Designing a helical minibinder for FliJ

The target is the bacterial flagellar protein FliJ: MASQKAIDNAMRLRYIRALERFHKGIVSYLSTTSNISKEGYDKKIENSLKVLQRVDEISLYKGELQDLQKLVKKIISYRESDKDVEDIKEEILYESNQLEKSKNARRYKKDKHSGSKFEEWE

The starting binder, 66 residues long, is: NFFLSEEEEEEFEELIERIESYILQLEFMLEELEFVIEEGDEDSFDYMIDILEEMEELMEKVEELQ

In silico complex, binder last:
Amino acid sequence: MASQKAIDNAMRLRYIRALERFHKGIVSYLSTTSNISKEGYDKKIENSLKVLQRVDEISLYKGELQDLQKLVKKIISYRESDKDVEDIKEEILYESNQLEKSKNARRYKKDKHSGSKFEEWE
Amino acid sequence: NFFLSEEEEEEFEELIERIESYILQLEFMLEELEFVIEEGDEDSFDYMIDILEEMEELMEKVEELQ
């Protein structure tokens, strides 16, 4: 029934949403949780990955989406890091803020009030 | 309109393709919602709320096109 183009675009949007939900959840956890331990961080990542890993990874072409994907993969990789968890938190929150500034600067003219998050993201 | 111009036919075809995309997105969101409900861990509630809000927004977009 649906075209292959529509299927491919819907799958890409599903992946983008999965990345965004993962990122939002981690930032919220880091911003609101007192006295984060490395074990608590690793457990949060493990739980968050249960949802993200259900969704097939799809190629992303827009720079801000590639930057989001890279940040998510970096967050996951910190499970293998010997860094102090407070340094990990600072790095993630800094990069998240930079990502948000870049996103807002590029989209303010076109996508306000249009429902663009349900349209093709290439 | 019973008879459409070539431009109106192209606009109609684009509308149908957009609705098909929206329906597919709703189906995917429902699958993700079902998984999150079945997992039932601490983080499930926040995911459920996000998915439900996105589904509601998309359903409103579909209604606007009808």

The site is a largely helical surface of FliJ, where nonpolar A2, A6, I7, A10 and M11 lead into a basic stretch that includes R14, R17, R21, K24, K44, K50 and R54. The target's K117, F118 and E119 lie alongside. The binder covers this surface with two helices.

All structures and outcomes here are computed, so even a convincing effect on binding remains unmeasured. Each variant edits the binder and is compared with the incumbent, the best design so far.

We begin with Q25→W + E57→Q, which is expected to reduce affinity sharply. In the starting design, binder Q25 on the first helix touches target A10 and hydrogen-bonds to R17 and the F118 backbone, while binder E57 on the second pairs with target K117. The variant cannot be placed reliably. Either a bulky ring replacing the amide or the lost charge could be responsible.

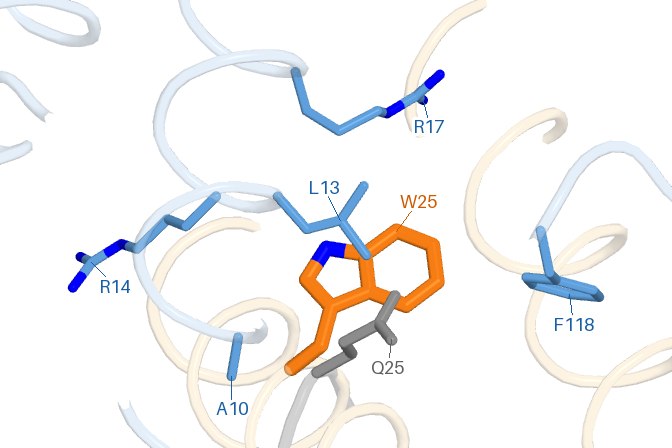
Q25→W near target A10, R17 and F118, with the old side chain gray, the new one orange and target residues blue. These views use one predicted model apiece and draw its polar contacts as dashes; the discussion ignores those that don't recur across predictions.

With Y47→Q + L58→V, the modelled interaction gets much weaker. Both positions are on the second helix, where Y47 lies against target R21 and V51, and L58 against target F118. Each replacement offers less nonpolar surface, but with the variant's position uncertain, we cannot say which matters.

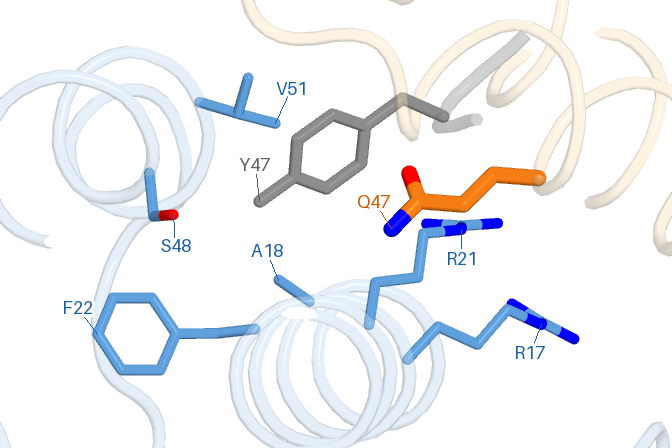
Y47→Q, laid onto the earlier design's pose, near target R21, S48 and V51.

R18→E + E54→Q scores below the incumbent. Binder position 18 loses its contact with target E119, whose charge it now shares. Position 54 trades salt bridges to target R17 and R21 for a hydrogen bond to R21. The binder shifts and its E32 takes up those arginines, apparently without making good the losses.

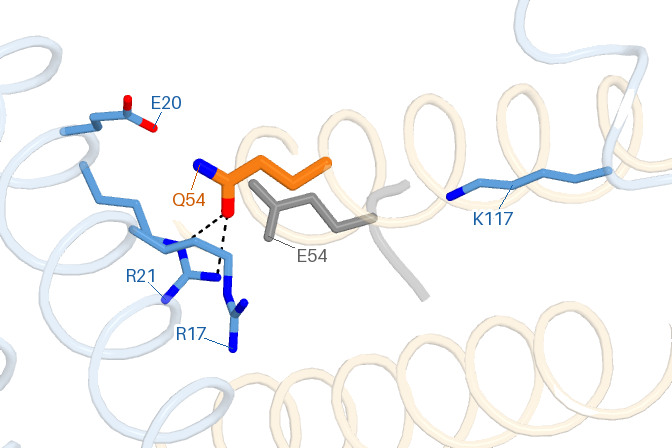
E54→Q with target R17 and R21.

L24→Y + E32→M is a far poorer predicted binder, with no dependable binding arrangement. In the incumbent, binder L24 nestles among target A2, A6, I7 and A10, where a larger ring with a polar tip may fit badly. Binder E32 only grazes the target, although losing an acid near so many arginines could also count.

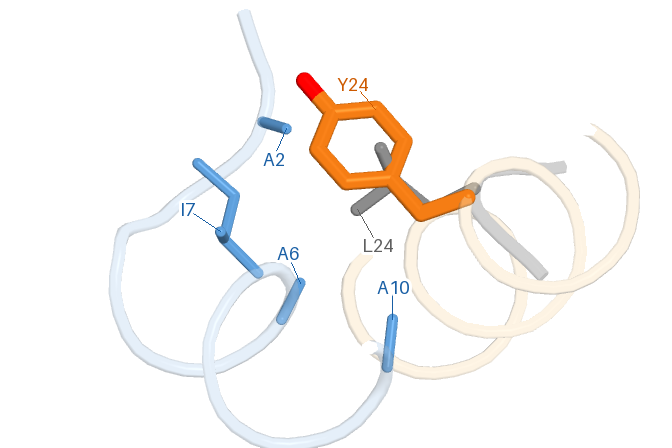
L24→Y among target A2, A6, I7 and A10.

For E20→W + D43→E, the predicted effect is strongly negative. Binder E20, on the first helix, rests against target A2, and D43, on the second, forms a salt bridge with target K44. No trustworthy complex emerges. Since glutamate preserves the charge at 43, the tryptophan is the likelier suspect, though it is not tested alone.

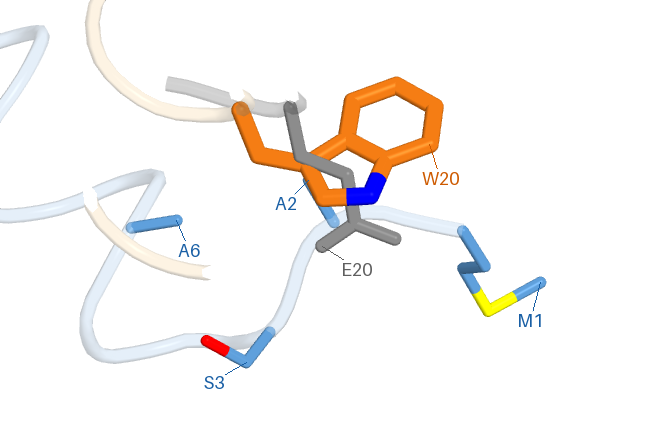
E20→W beside target M1, A2 and S3.

F28→A + L58→Y scores far below the incumbent and has no well-defined placement. Binder F28 covers target A10, M11 and R14, a span that alanine's methyl group could hardly fill. Tyrosine at 58 also puts a larger side chain beside target F118, so the effects cannot be separated.

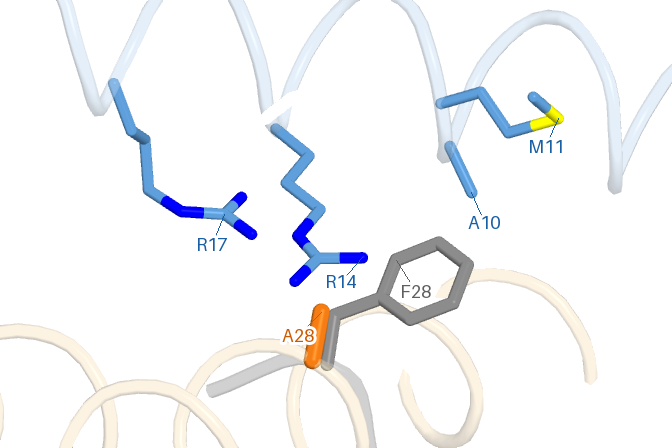
F28→A facing target A10, M11 and R14.

Under Q25→L + L58→H, the modelled interaction weakens greatly. Leucine is close to glutamine in size, but its side chain cannot hydrogen-bond to target R17 or the F118 backbone. Histidine makes the nonpolar contact at 58 more polar. Both are plausible costs, though the complex is too uncertain to confirm them.

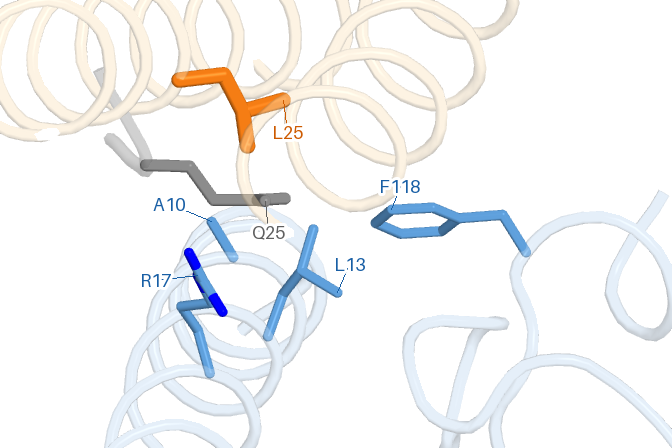
Q25→L near target A10, L13, R17 and F118.

S21→A + M29→F is expected to reduce affinity by a wide margin. On the first helix, S21 just brushes target F118, while the flexible M29 fits against target R17 and F118. A rigid ring may crowd that space, and alanine removes a hydroxyl, but there is no reliable structure to check.

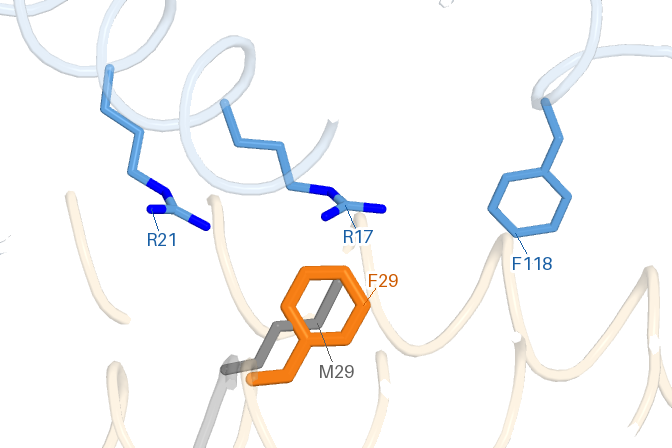
M29→F near target R17, R21 and F118.

With E17→T + R18→K, the modelled interaction gets stronger. On the first helix, E17 made only glancing contact with target S3 and K5, whereas the compact threonine settles against K5, A6 and W121. Lysine at 18 keeps the contact with target E119 and adds a salt bridge. Either gain may contribute, and both edits enter the incumbent.

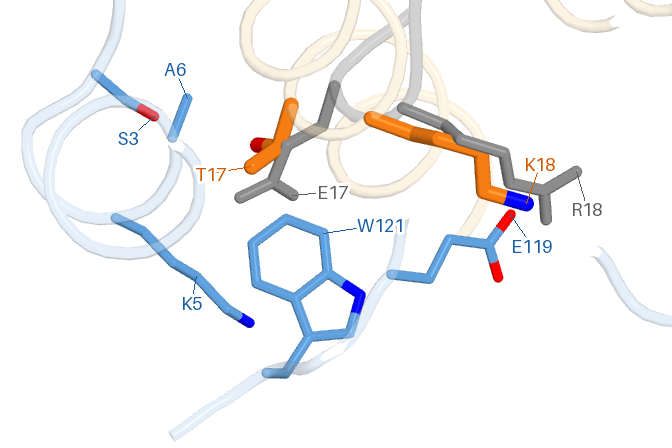
E17→T + R18→K with target K5, A6, E119 and W121.

S21→N + Q25→F is a much poorer predicted binder than this new incumbent, in which binder S21 sits against target A6 and hydrogen-bonds to N9. Asparagine may be too large there, and phenylalanine cannot supply the hydrogen bonds of binder Q25. Where the variant would sit is unresolved.

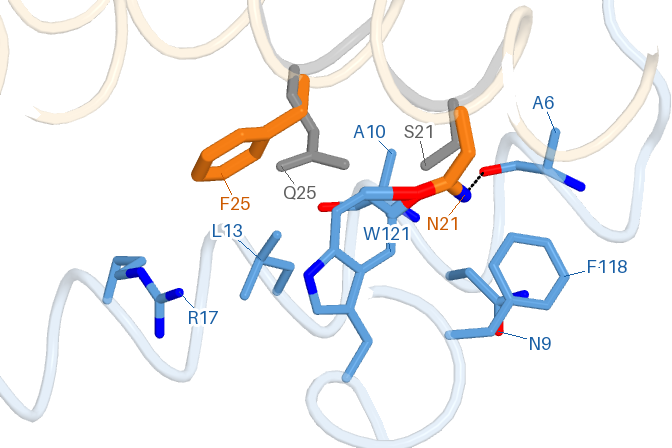
S21→N + Q25→F near target A6, N9, R17 and F118.

The predicted effect of Q25→N + D43→N is also strongly negative, again without a credible placement. Asparagine at 25 keeps the amide on a shorter stalk, which may not reach target R17 and F118. At 43 it keeps the shape but removes the charge that pairs with target K44.

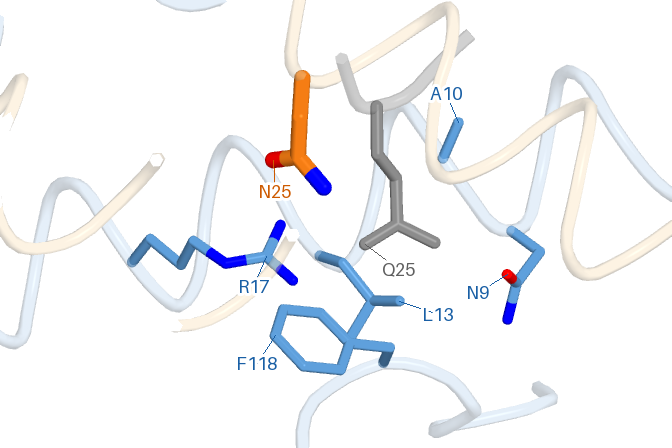
Q25→N, laid onto the earlier design's pose, near target A10, R17 and F118.

I51→F + E57→P is expected to reduce affinity. On the second helix, phenylalanine at 51 makes fuller contact with target R21 than isoleucine did. Proline, however, gives up the salt bridge to target K117 and the contact with F118, and may distort the helix. Binder K18 also lets go of target E119, so the losses seem to outweigh the gain.

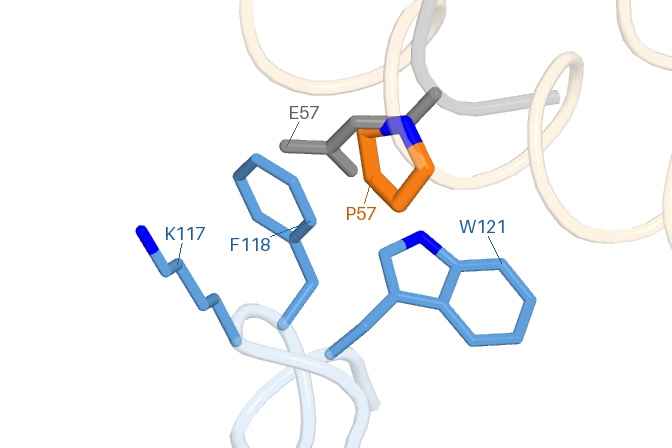
E57→P near target K117, F118 and W121.

D43→E + E57→Y scores below the incumbent. Glutamate at 43 retains the bridge to target K44 and adds a hydrogen bond to S48. Tyrosine at 57 leaves target K117 and F118 for H113, and binder K18 moves from target E119 to W121. The contacts suggest that the cost arises around 57, though neither edit is isolated.

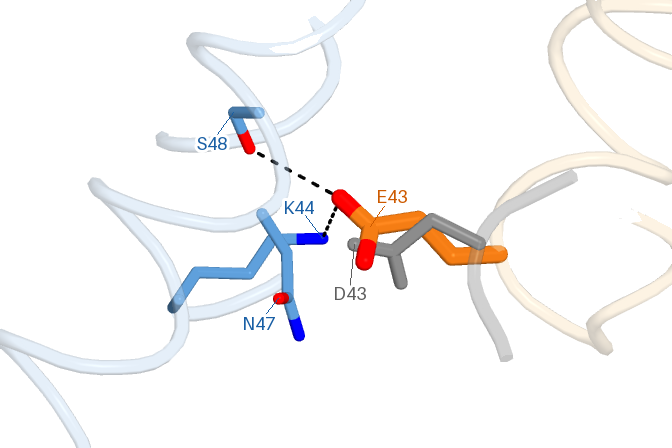
D43→E with target K44, N47 and S48.

With Q25→Y + D43→S, the modelled interaction becomes far weaker. The binder adopts a different position, in which tyrosine touches target A10 without glutamine's hydrogen bonds, and serine bonds to target R17 instead of K44. Every replacement of binder Q25 so far has accompanied a large drop, which suggests that its length and amide both matter, although each came with a second edit.

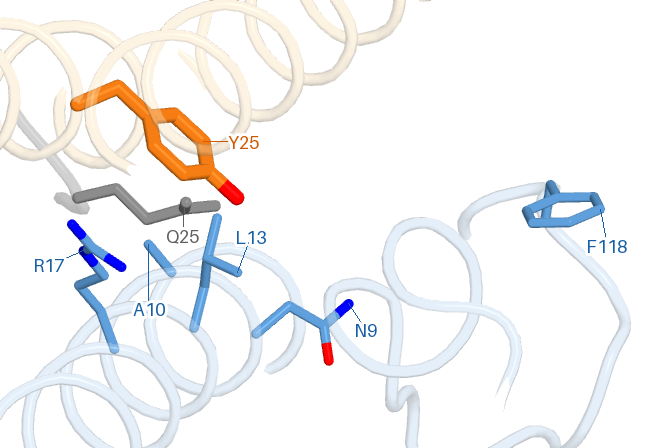
Q25→Y near target A10, R17 and F118.

E32→A + E42→D is a much poorer predicted binder. In the incumbent, E32 on the first helix forms a salt bridge with target R54, and E42 in the loop skims target N47. Neither replacement keeps a lasting contact, and more distant ones go too, including the bond from binder S21 to target N9. The missing charge may loosen the whole helix's seating.

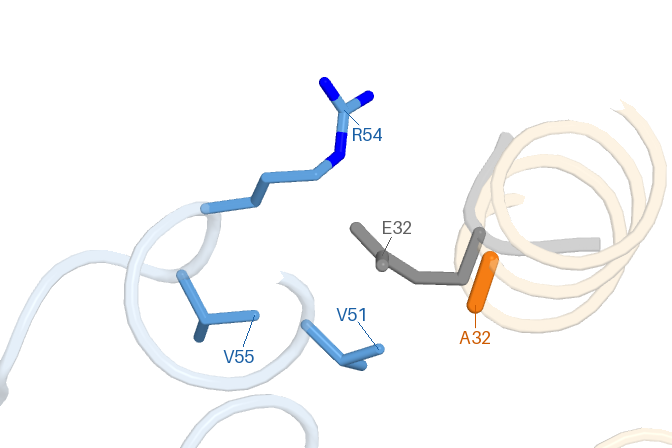
E32→A near target V51, R54 and V55.

E32→D + F35→A is expected to enhance affinity. The shorter acid at 32 switches from target R54 to R14. One turn along, alanine gives up the ring's contacts with target K50 and V51 but still touches R54. Some salt bridges are lost, while binder E31, E39 and D41 gain bridges to target R14, R54 and K50 respectively. Removing bulk may let the acids find better partners, and the pair is carried forward.

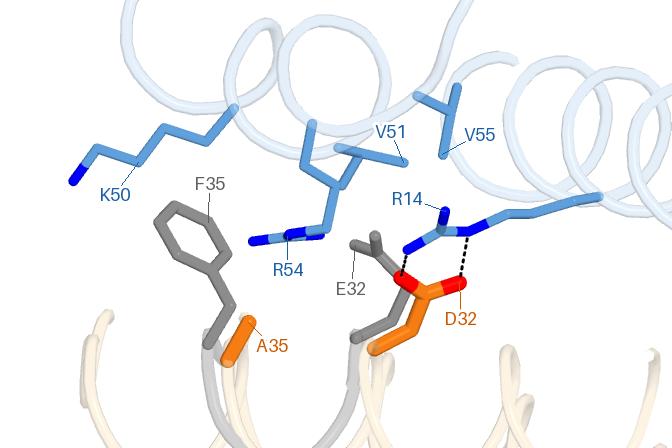
E32→D + F35→A with target R14, K50, V51 and R54.

For E20→F + D32→L, the predicted effect is large and negative. Binder E20 by now hydrogen-bonds to target S3 and its backbone, and binder D32 pairs with target R14. Neither nonpolar replacement can make those bonds, and the variant finds no convincing position. This fits the earlier drops involving a ring at 20 or a neutral residue at 32.

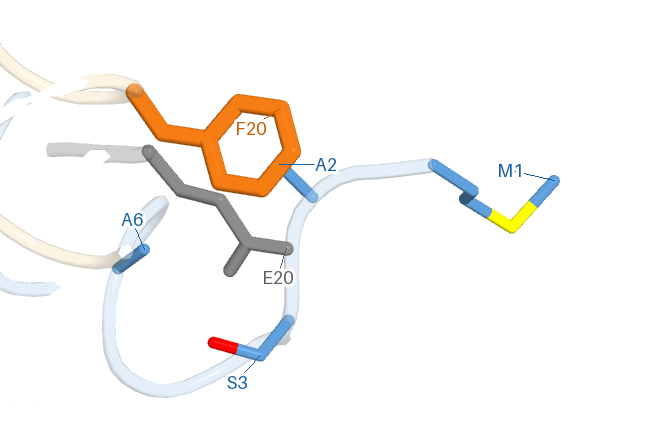
E20→F, laid onto the earlier design's pose, near target A2, S3 and A6.

D50→M + L58→V scores above the incumbent and replaces it. On the second helix, methionine exchanges a salt bridge to target K24 for contact along R21 and K24, whose long side chains offer nonpolar surface. Valine at 58 withdraws from target F118 and only grazes R17, while binder D32 gains a bridge to target R21. The same valine appeared in the large drop with Y47→Q, which casts suspicion on losing that tyrosine, though the background has since changed.

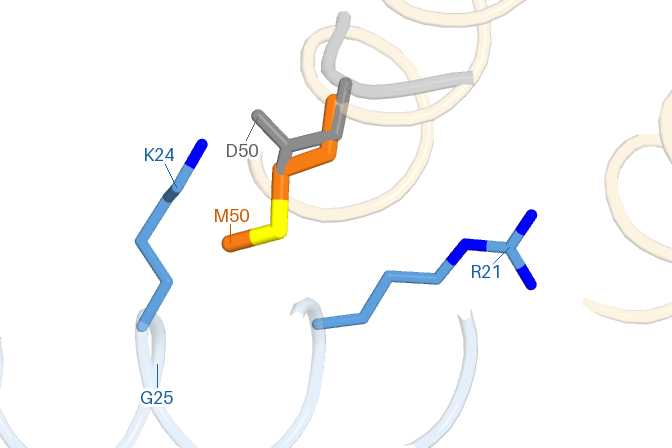
D50→M with target R21, K24 and G25.

The best design overall carries E17→T + R18→K + E32→D + F35→A + D50→M + L58→V. It is a far better predicted binder than the start, with a confidently modelled interface, and its sequence is: NFFLSEEEEEEFEELITKIESYILQLEFMLEDLEAVIEEGDEDSFDYMIMILEEMEEVMEKVEELQ

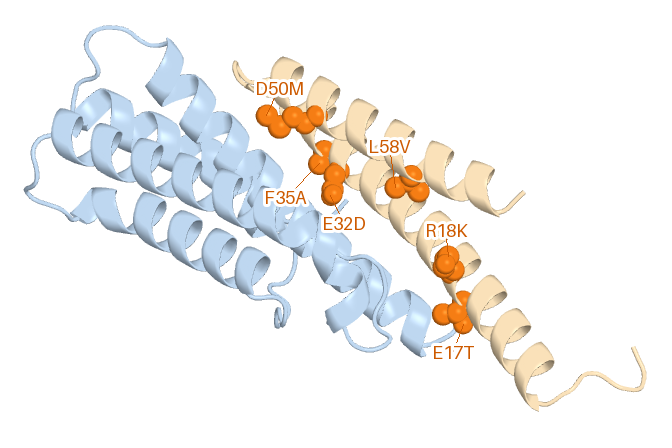
The final complex, with the target pale blue, the binder pale orange and side chains that differ from the start as orange spheres.

What does FliJ want from a binder? Since the edits came in pairs, each preference is an inference. On the first helix, the predictions favor a nonpolar core, with L24 against target A2, A6, I7 and A10, and F28 across A10, M11 and R14. Around it they favor small side chains at binder positions 17 and 21, glutamate at 20 for target S3, and glutamine at 25 and flexible methionine at 29 for target R17.

Along the basic stretch, the predictions favor well-placed acids, with binder E31 and D32 facing target R14, E39 facing R54, D41 facing K50, D43 facing K44, and E54 facing R21. Alanine can serve at binder position 35. The target's long basic side chains also accept nonpolar company, with binder Y47, M50 and I51 gathered around R21.

The predictions argue against adding aromatic bulk at binder positions 20, 24, 25 or 29, replacing Q25 even conservatively, stripping the rings from 28 or 47, and removing the negative charge at 32, 54 or 57.